# Side-chain replacements in a minibinder against an IrrE N-terminal-like domain

The target was an IrrE N-terminal-like domain-containing protein from Thermoanaerobacteraceae: MYSREQIILITKKLTKKYKTNNPLELSECLNVDIIALPLGNIYGFYKYTHRNKQIYVNSDLDYRDKIIVCSHELGHAVLHPRENCPFLKTYTYFGDRLEIEANLFGTYLLIQTINEDFMTYEQILNAFNVAEEIAAYKMI

The starting design was a 76-residue minibinder: SILPSEGLTDNEKLLGTVIYLFDLLKKEIEEDGVDKEYVEETIKLIRSVARAAKGDPKVVEAFEKNRKEAIELFNQ

Predicted structure:
Amino acid sequence: MYSREQIILITKKLTKKYKTNNPLELSECLNVDIIALPLGNIYGFYKYTHRNKQIYVNSDLDYRDKIIVCSHELGHAVLHPRENCPFLKTYTYFGDRLEIEANLFGTYLLIQTINEDFMTYEQILNAFNVAEEIAAYKMI
Amino acid sequence: SILPSEGLTDNEKLLGTVIYLFDLLKKEIEEDGVDKEYVEETIKLIRSVARAAKGDPKVVEAFEKNRKEAIELFNQ
Repeated sequence: MYSREQIILITKKLTKKYKTNNPLELSECLNVDIIALPLGNIYGFYKYTHRNKQIYVNSDLDYRDKIIVCSHELGHAVLHPRENCPFLKTYTYFGDRLEIEANLFGTYLLIQTINEDFMTYEQILNAFNVAEEIAAYKMI
Repeated sequence: SILPSEGLTDNEKLLGTVIYLFDLLKKEIEEDGVDKEYVEETIKLIRSVARAAKGDPKVVEAFEKNRKEAIELFNQ
């Protein structure tokens, strides 16, 4: 499990190392496959193999929503690369926590470099369902 | 929306994706030497995709048929 401070540090290190906060570019740098499929009402998901980390994104999403979804799923690839946990009954609880951590990852990744013409700070917070006072506190 | 020439419904898209993900899994079983845990976790993930179709009988049927086929292939 990661604290918010640890997630902030991880996103800062990735952005500094690879000179981008774009999750599509970071996925390429981190050897994470992005696969676009018609997923109906599903936005996306992360699938791990012993050979590949894979992000599946709904091909029907516009570019902004693909960035939001890929930022969240990249959080799984970075923070929880081996999601197939053998403790399935406790995994539902960890699944809730893992989703919170992936949303925090996506938030802190995107707010490091904000292009207001693409997405505002408030739009990023709303996309990941993160309370403004929590995110603003950590940016200081 | 109801016209045949318009796009696929959400459930039609999910049906296609469930079948596609199972076809990938079957190929990995045949070609890549995956272990039992990988097969079980992949089926669990595909089940989550199938459940997004909210009990659509075509999706349920396709999921169960392909799950049985994948397990049989792994165990042969």

The site on the target comprised strand residues, including Leu37, Phe45, Lys47 and Tyr56, and loops bearing Pro38 to Ile42, Thr49 to Arg51, Asp60 and Asn84. The binder met it mainly with two helices.

All structures and outcomes here reflect a computational model's view of the interface, and none was measured in a laboratory. Each trial was compared with the baseline, the best design so far, and its replacements were kept only if it came out ahead.

## Trial 1: Leu24Asn, Glu41Asp, Lys44Glu and Leu45Ala

Together, Leu24Asn, Glu41Asp, Lys44Glu and Leu45Ala came out far behind in the prediction. In the binder's second helix, Leu45 had rested against target Phe45 and Lys47, whereas alanine reached only Lys47. Binder Asn24 lost leucine's faint touch on target Tyr56, Asp41 made only glancing contacts, and position 44 stayed clear of the target. The binder shifted, its Ser5 gaining a hydrogen bond to target Asp60. Lost hydrophobic contact was a plausible cause, but no replacement could be singled out.

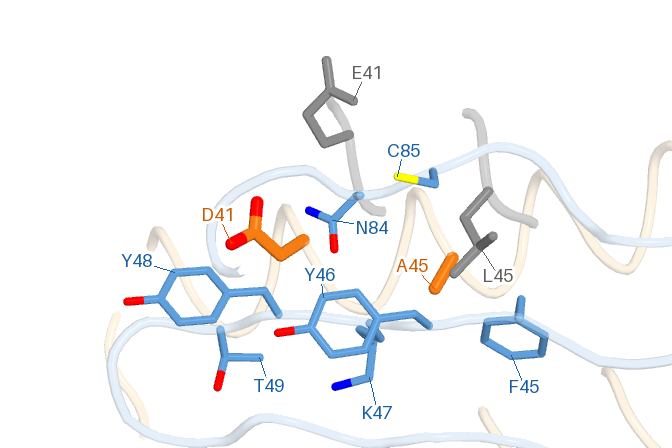
Leu45Ala and Glu41Asp near target Phe45, Lys47 and Asn84, with old side chains gray, new ones orange and target residues blue. Only one of the repeated predictions is pictured each time, with dashes for its possible hydrogen bonds; the text counts only contacts that most of the models share.

## Trial 2: Val49Thr

Val49Thr, in the second helix, was expected to reduce affinity. Valine had lain against target Phe45. In a shifted pose, threonine instead met target Leu39 and hydrogen-bonded to its backbone. The two side chains are similar in shape, so the result suggested that a hydroxyl was a poor substitute for a methyl beside the aromatic ring.

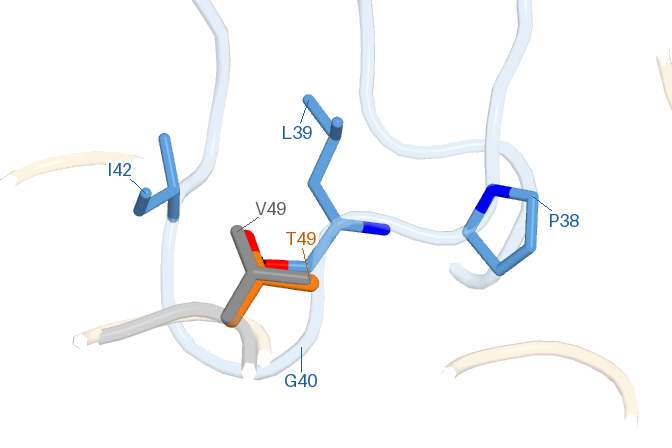
Val49Thr near target Leu39 and Ile42, with the old binder laid onto the new pose.

## Trial 3: Leu45Met

Leu45Met came out about level with the baseline. The flexible methionine kept target Phe45 and traded Lys47 for Ile42, Phe87 and Leu88. As the binder shifted, its Tyr20 and Glu28 gained hydrogen bonds to target Tyr56 and Asn84, respectively. The rearranged interface was apparently no better than the old one.

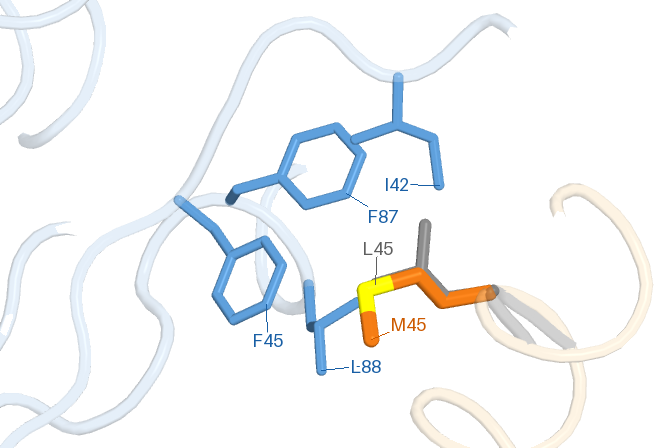
Leu45Met among target Ile42, Phe45, Phe87 and Leu88, with the old binder laid onto the new pose.

## Trial 4: Val49Ile

Val49Ile came out ahead in the prediction and entered the baseline. Isoleucine preserved valine's contact with target Phe45 and also reached target Ile42. Elsewhere, binder Leu21 now met target Phe45, and binder Leu45 met target Asn84. The extra carbon probably filled this hydrophobic patch more completely, consistent with the setback from polar threonine.

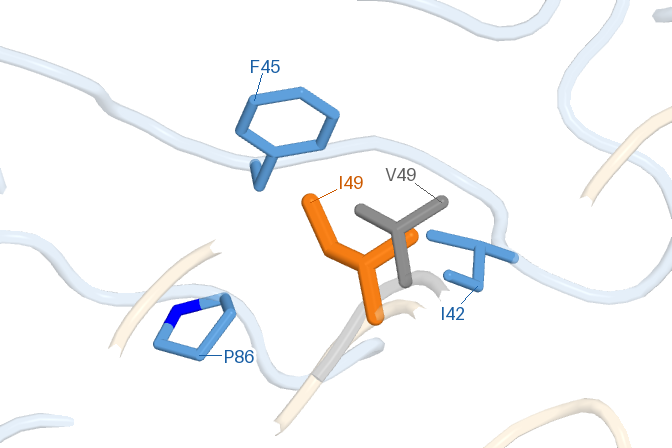
Val49Ile beside target Ile42 and Phe45.

## Trial 5: Thr17Val

Thr17Val, in the first helix, was expected to enhance affinity and was carried forward. Both side chains lay against target Leu39. Threonine had hydrogen-bonded to the backbone of target Pro38 in the starting design, but that bond was already absent from the baseline. Valine may therefore have helped by removing a hydroxyl that had no partner on the target.

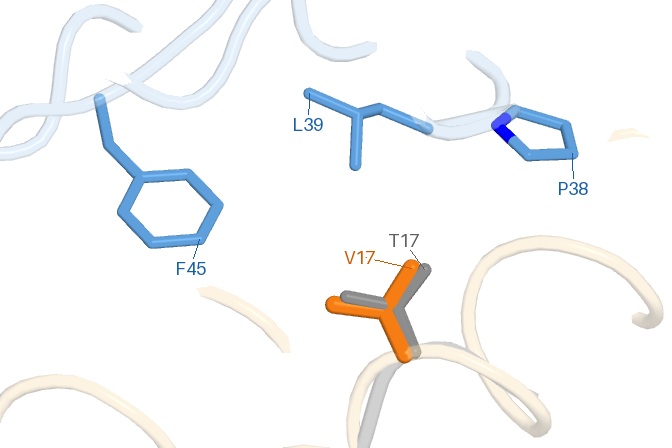
Thr17Val near target Pro38, Leu39 and Phe45.

## Trial 6: Asp10Glu, Lys13Gln, Val34Ala and Arg51Lys

The combination of Asp10Glu, Lys13Gln, Val34Ala and Arg51Lys fell far behind in the prediction. In the first helix, Asp10 had contacted target Gly40 and Asn41, while Lys13 had contacted target Pro38 and Gly40 and formed a salt bridge with Asp60. The binder now docked differently, with Glu10 on target Pro38 and Gln13 on target Leu37. Binder Ala34 lost a light contact with target His50, and binder position 51 remained uninvolved. Neutral glutamine cannot form a salt bridge, which may have contributed, although it was never tested alone.

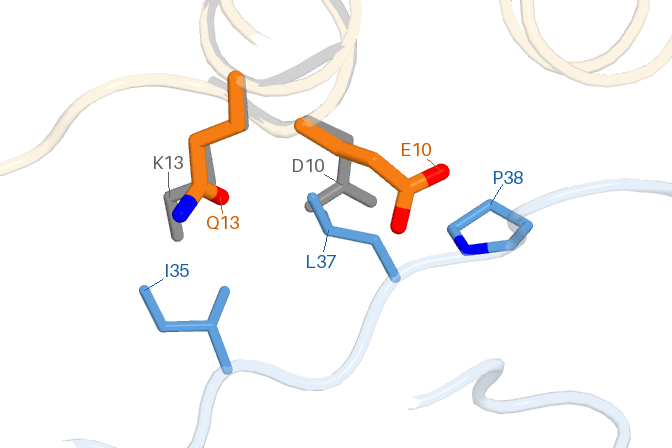
Lys13Gln and Asp10Glu near target Leu37 and Pro38, with the old binder laid onto the new pose.

## Trial 7: Glu41Ser

Glu41Ser left the prediction essentially unchanged. Glutamate, in the second helix, had only grazed target Asn84, whereas serine hydrogen-bonded to it. Such a bond may do little more than replace bonds to water.

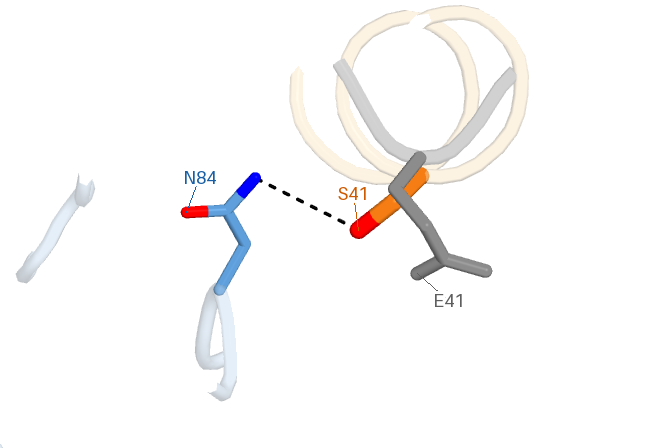
Glu41Ser beside target Asn84.

## Trial 8: Lys36Glu

Lys36Glu made no appreciable difference to expected affinity. Neither side chain at this second-helix position engaged the target consistently, which probably explained why the charge reversal was tolerated.

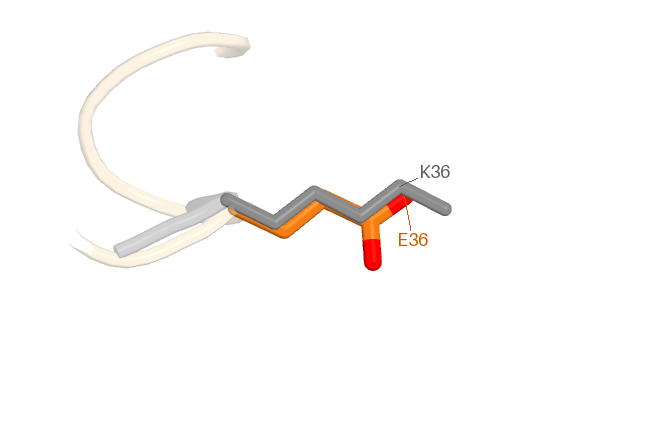
Lys36Glu, with no target residue close enough to be drawn.

## Trial 9: Glu6Lys

With Glu6Lys, in the binder's N-terminal loop, the design came out far behind. The binder adopted a different pose, although neither residue had a lasting contact with the target. The contacts did not explain this result.

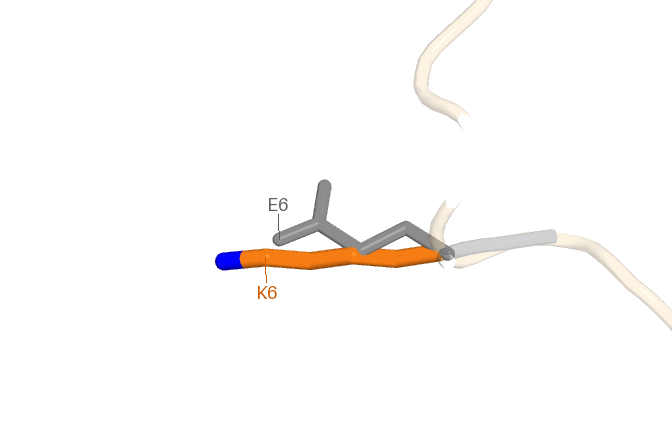
Glu6Lys, with the old binder laid onto the new pose and no target residue near enough to draw.

## Trial 10: Glu28Arg

Glu28Arg was expected to reduce affinity greatly. Glutamate, in the first helix, had lain at the fringe of target Lys47 and Thr49. Arginine brushed target Cys85 and Lys89 in a different binding arrangement. A positive charge near target Lys47 may have disfavored the original one.

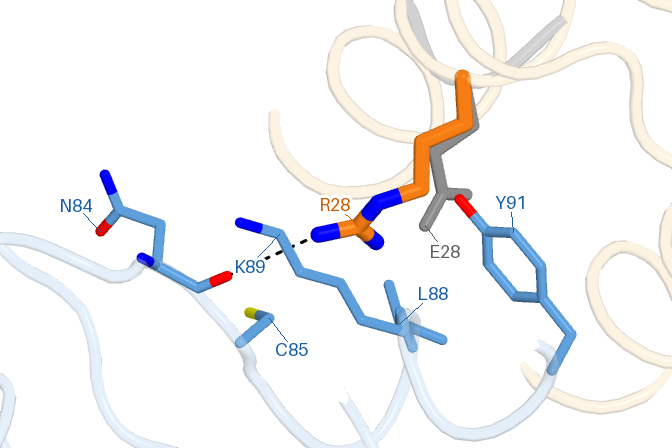
Glu28Arg near target Cys85 and Lys89, with the old binder laid onto the new pose.

## Trial 11: Leu14Ile

Leu14Ile, in the first helix, finished roughly even with the baseline. Leucine had sat against target Ile42, while its isomer only skimmed target Leu39 and Asn41. That close fit to Ile42 appeared dispensable.

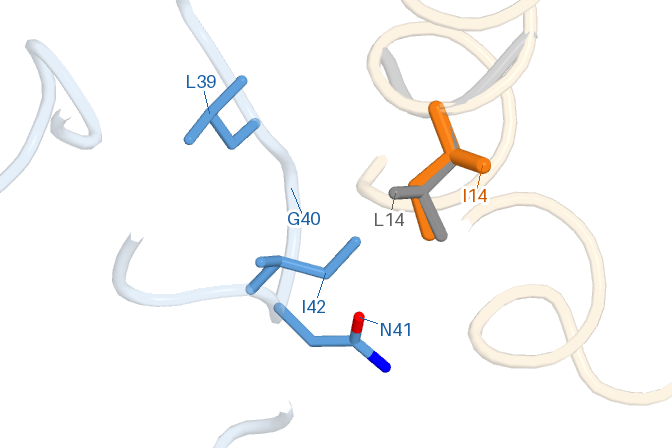
Leu14Ile near target Leu39, Asn41 and Ile42.

## Trial 12: Asp10Arg, Leu14Glu, Tyr38His and Leu45Tyr

Asp10Arg, Leu14Glu, Tyr38His and Leu45Tyr together came out far behind. The model could not place this binder reliably, so no new contacts could be assigned. In the baseline, binder Tyr38 had hydrogen-bonded to target Lys47, Asp10 had met target Gly40 and Asn41, and the two leucines had covered target Ile42 and Phase-forming hydrophobic surface at Phe45. Reversing a charge, placing another against nonpolar surface or adding a bulky ring could each have contributed.

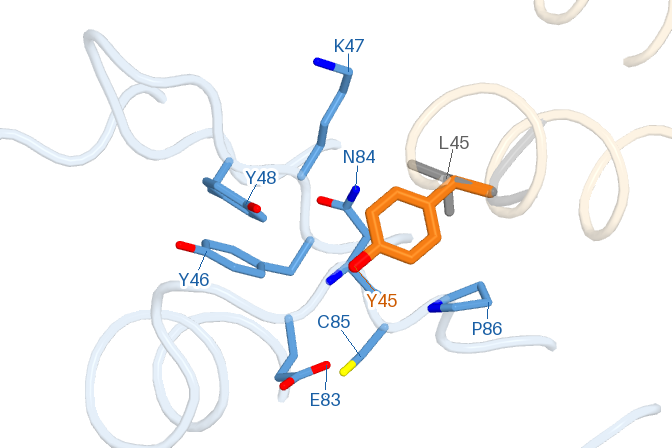
Leu45Tyr near target Lys47 and Asn84, with the variant laid onto the earlier design's pose.

## Trial 13: Leu14Val

Leu14Val came out neither ahead nor behind. The shorter valine loosened leucine's contact with target Ile42 and lightly touched Leu39 and Asn41, while binder Val17 gained target Phe45. As with isoleucine, this suggested some latitude among aliphatic side chains here.

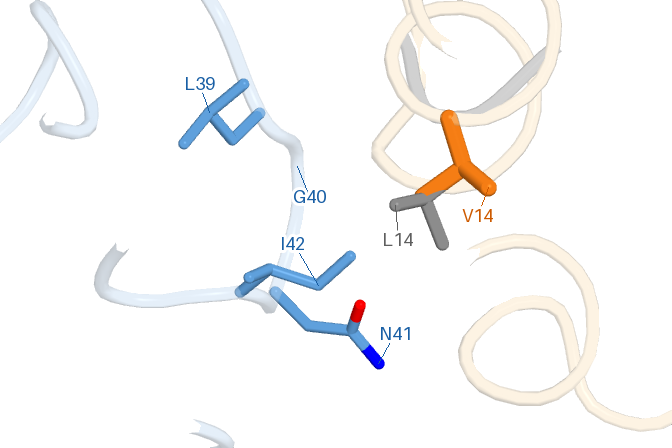
Leu14Val near target Leu39, Asn41 and Ile42.

## Trial 14: Ile2Met

Expected affinity held steady with Ile2Met. Neither residue, near the binder's N-terminus, maintained contact with the target, so this conservative exchange presumably had little to disturb.

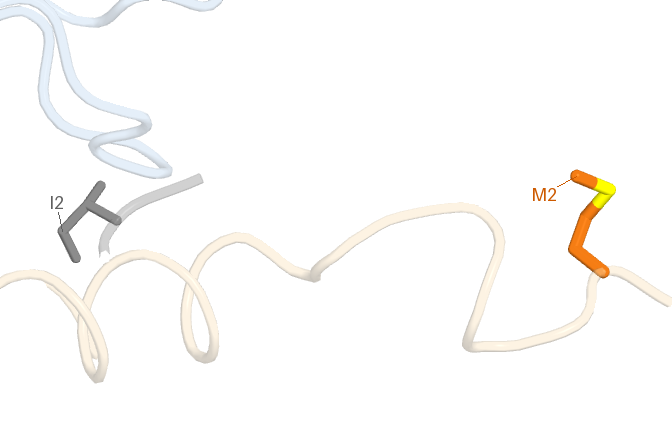
Ile2Met, with the old binder laid onto the new pose and no target residue within drawing range.

## Trial 15: Glu41Ile

Glu41Ile put the design far behind in the prediction. Where glutamate had skirted target Asn84, isoleucine nestled against target Pro86, Phe87 and Leu88. The binder shifted, its Val17 gaining target Pro38 and its Glu31 hydrogen-bonding to target His50. However, binder Asp10 lost target Gly40 and Asn41, and binder Lys13 lost Gly40. Unlike polar serine, isoleucine seemed to draw the binder toward another hydrophobic patch at the expense of established contacts.

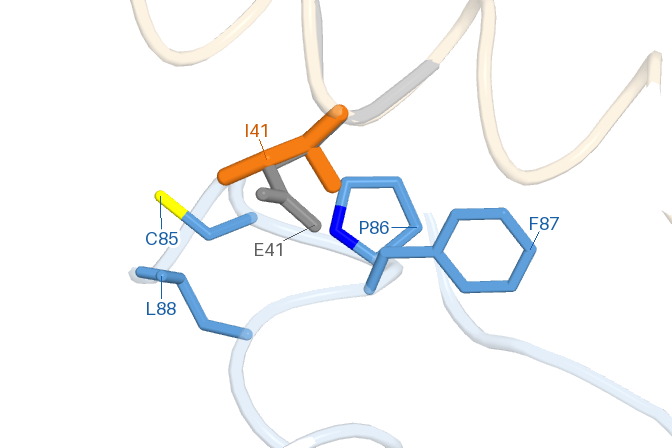
Glu41Ile against target Pro86, Phe87 and Leu88, with the old binder laid onto the new pose.

## Trial 16: Gly16Asn, Glu41Ser, Thr42Gln and Lys44Met

Gly16Asn, Glu41Ser, Thr42Gln and Lys44Met were jointly expected to enhance affinity, and all were kept. In the second helix, Thr42 had scarcely reached target Lys47 and Asn84. The longer glutamine hydrogen-bonded to target Lys47 and the backbone of Tyr48, while binder Tyr38 lost its bond to Lys47. Binder Ser41 again bonded to target Asn84, and positions 16 and 44 stayed off the interface. Binder Leu3 gained target Leu37 and Pro38, and binder Leu21 gained target Lys47.

Glu41Ser alone had been neutral, so the gain presumably needed at least one of the other replacements. Gln42 was an attractive candidate, but its effect was not isolated.

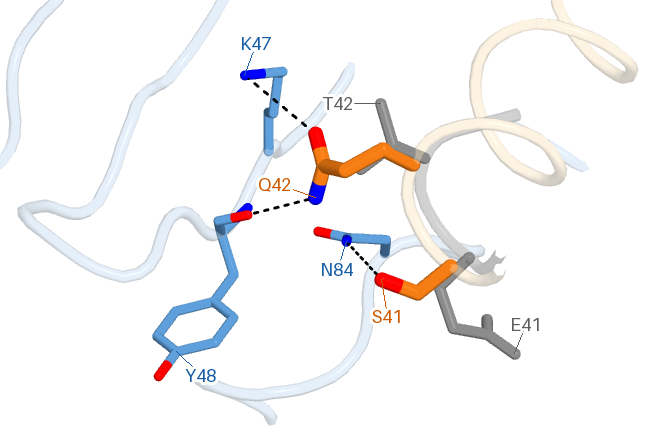
Thr42Gln and Glu41Ser beside target Lys47, Tyr48 and Asn84.

## The final design

The best design came from trial 16 and carried Gly16Asn, Thr17Val, Glu41Ser, Thr42Gln, Lys44Met and Val49Ile. It came out far ahead of the starting design, with a confidently predicted interface.

Its sequence was: SILPSEGLTDNEKLLNVVIYLFDLLKKEIEEDGVDKEYVESQIMLIRSIARAAKGDPKVVEAFEKNRKEAIELFNQ

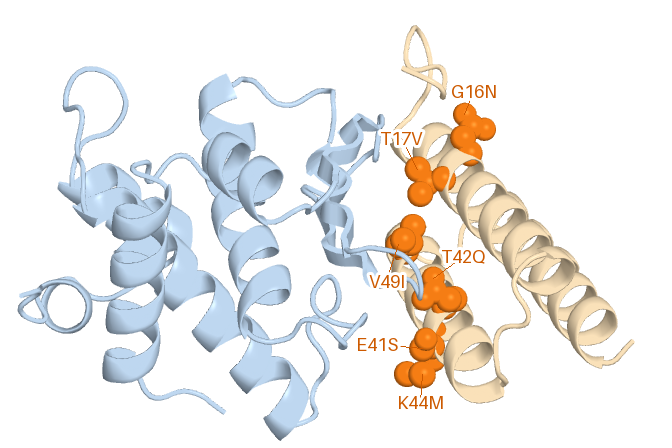
The final complex, with the target pale blue, the binder pale orange and side chains that differ from the start as orange spheres.

## What this target wants from a binder

The predictions favored hydrophobic side chains over target Leu39, Ile42 and Phe45. The clearest preferences were for binder Val17 and Ile49, each better than threonine at its position. Binder Leu21 and Leu45 also covered target Phe45, with methionine tolerated at 45, and position 14 accepted leucine, isoleucine or valine.

Around this center, the favored design used polar residues. Binder Lys13 and Asp32 formed salt bridges with target Asp60 and Arg51, respectively, and binder Asp10 lay against target Gly40 and Asn41. Binder Ser41 hydrogen-bonded to target Asn84, and binder Gln42 to target Lys47 and the Tyr48 backbone, although their individual value was unproven.

The predictions argued against isoleucine at binder position 41, arginine at 28 and, for unexplained reasons, lysine at 6. They generally favored refining the existing fit, since no replacement that moved the binder came out ahead, even when it created new contacts.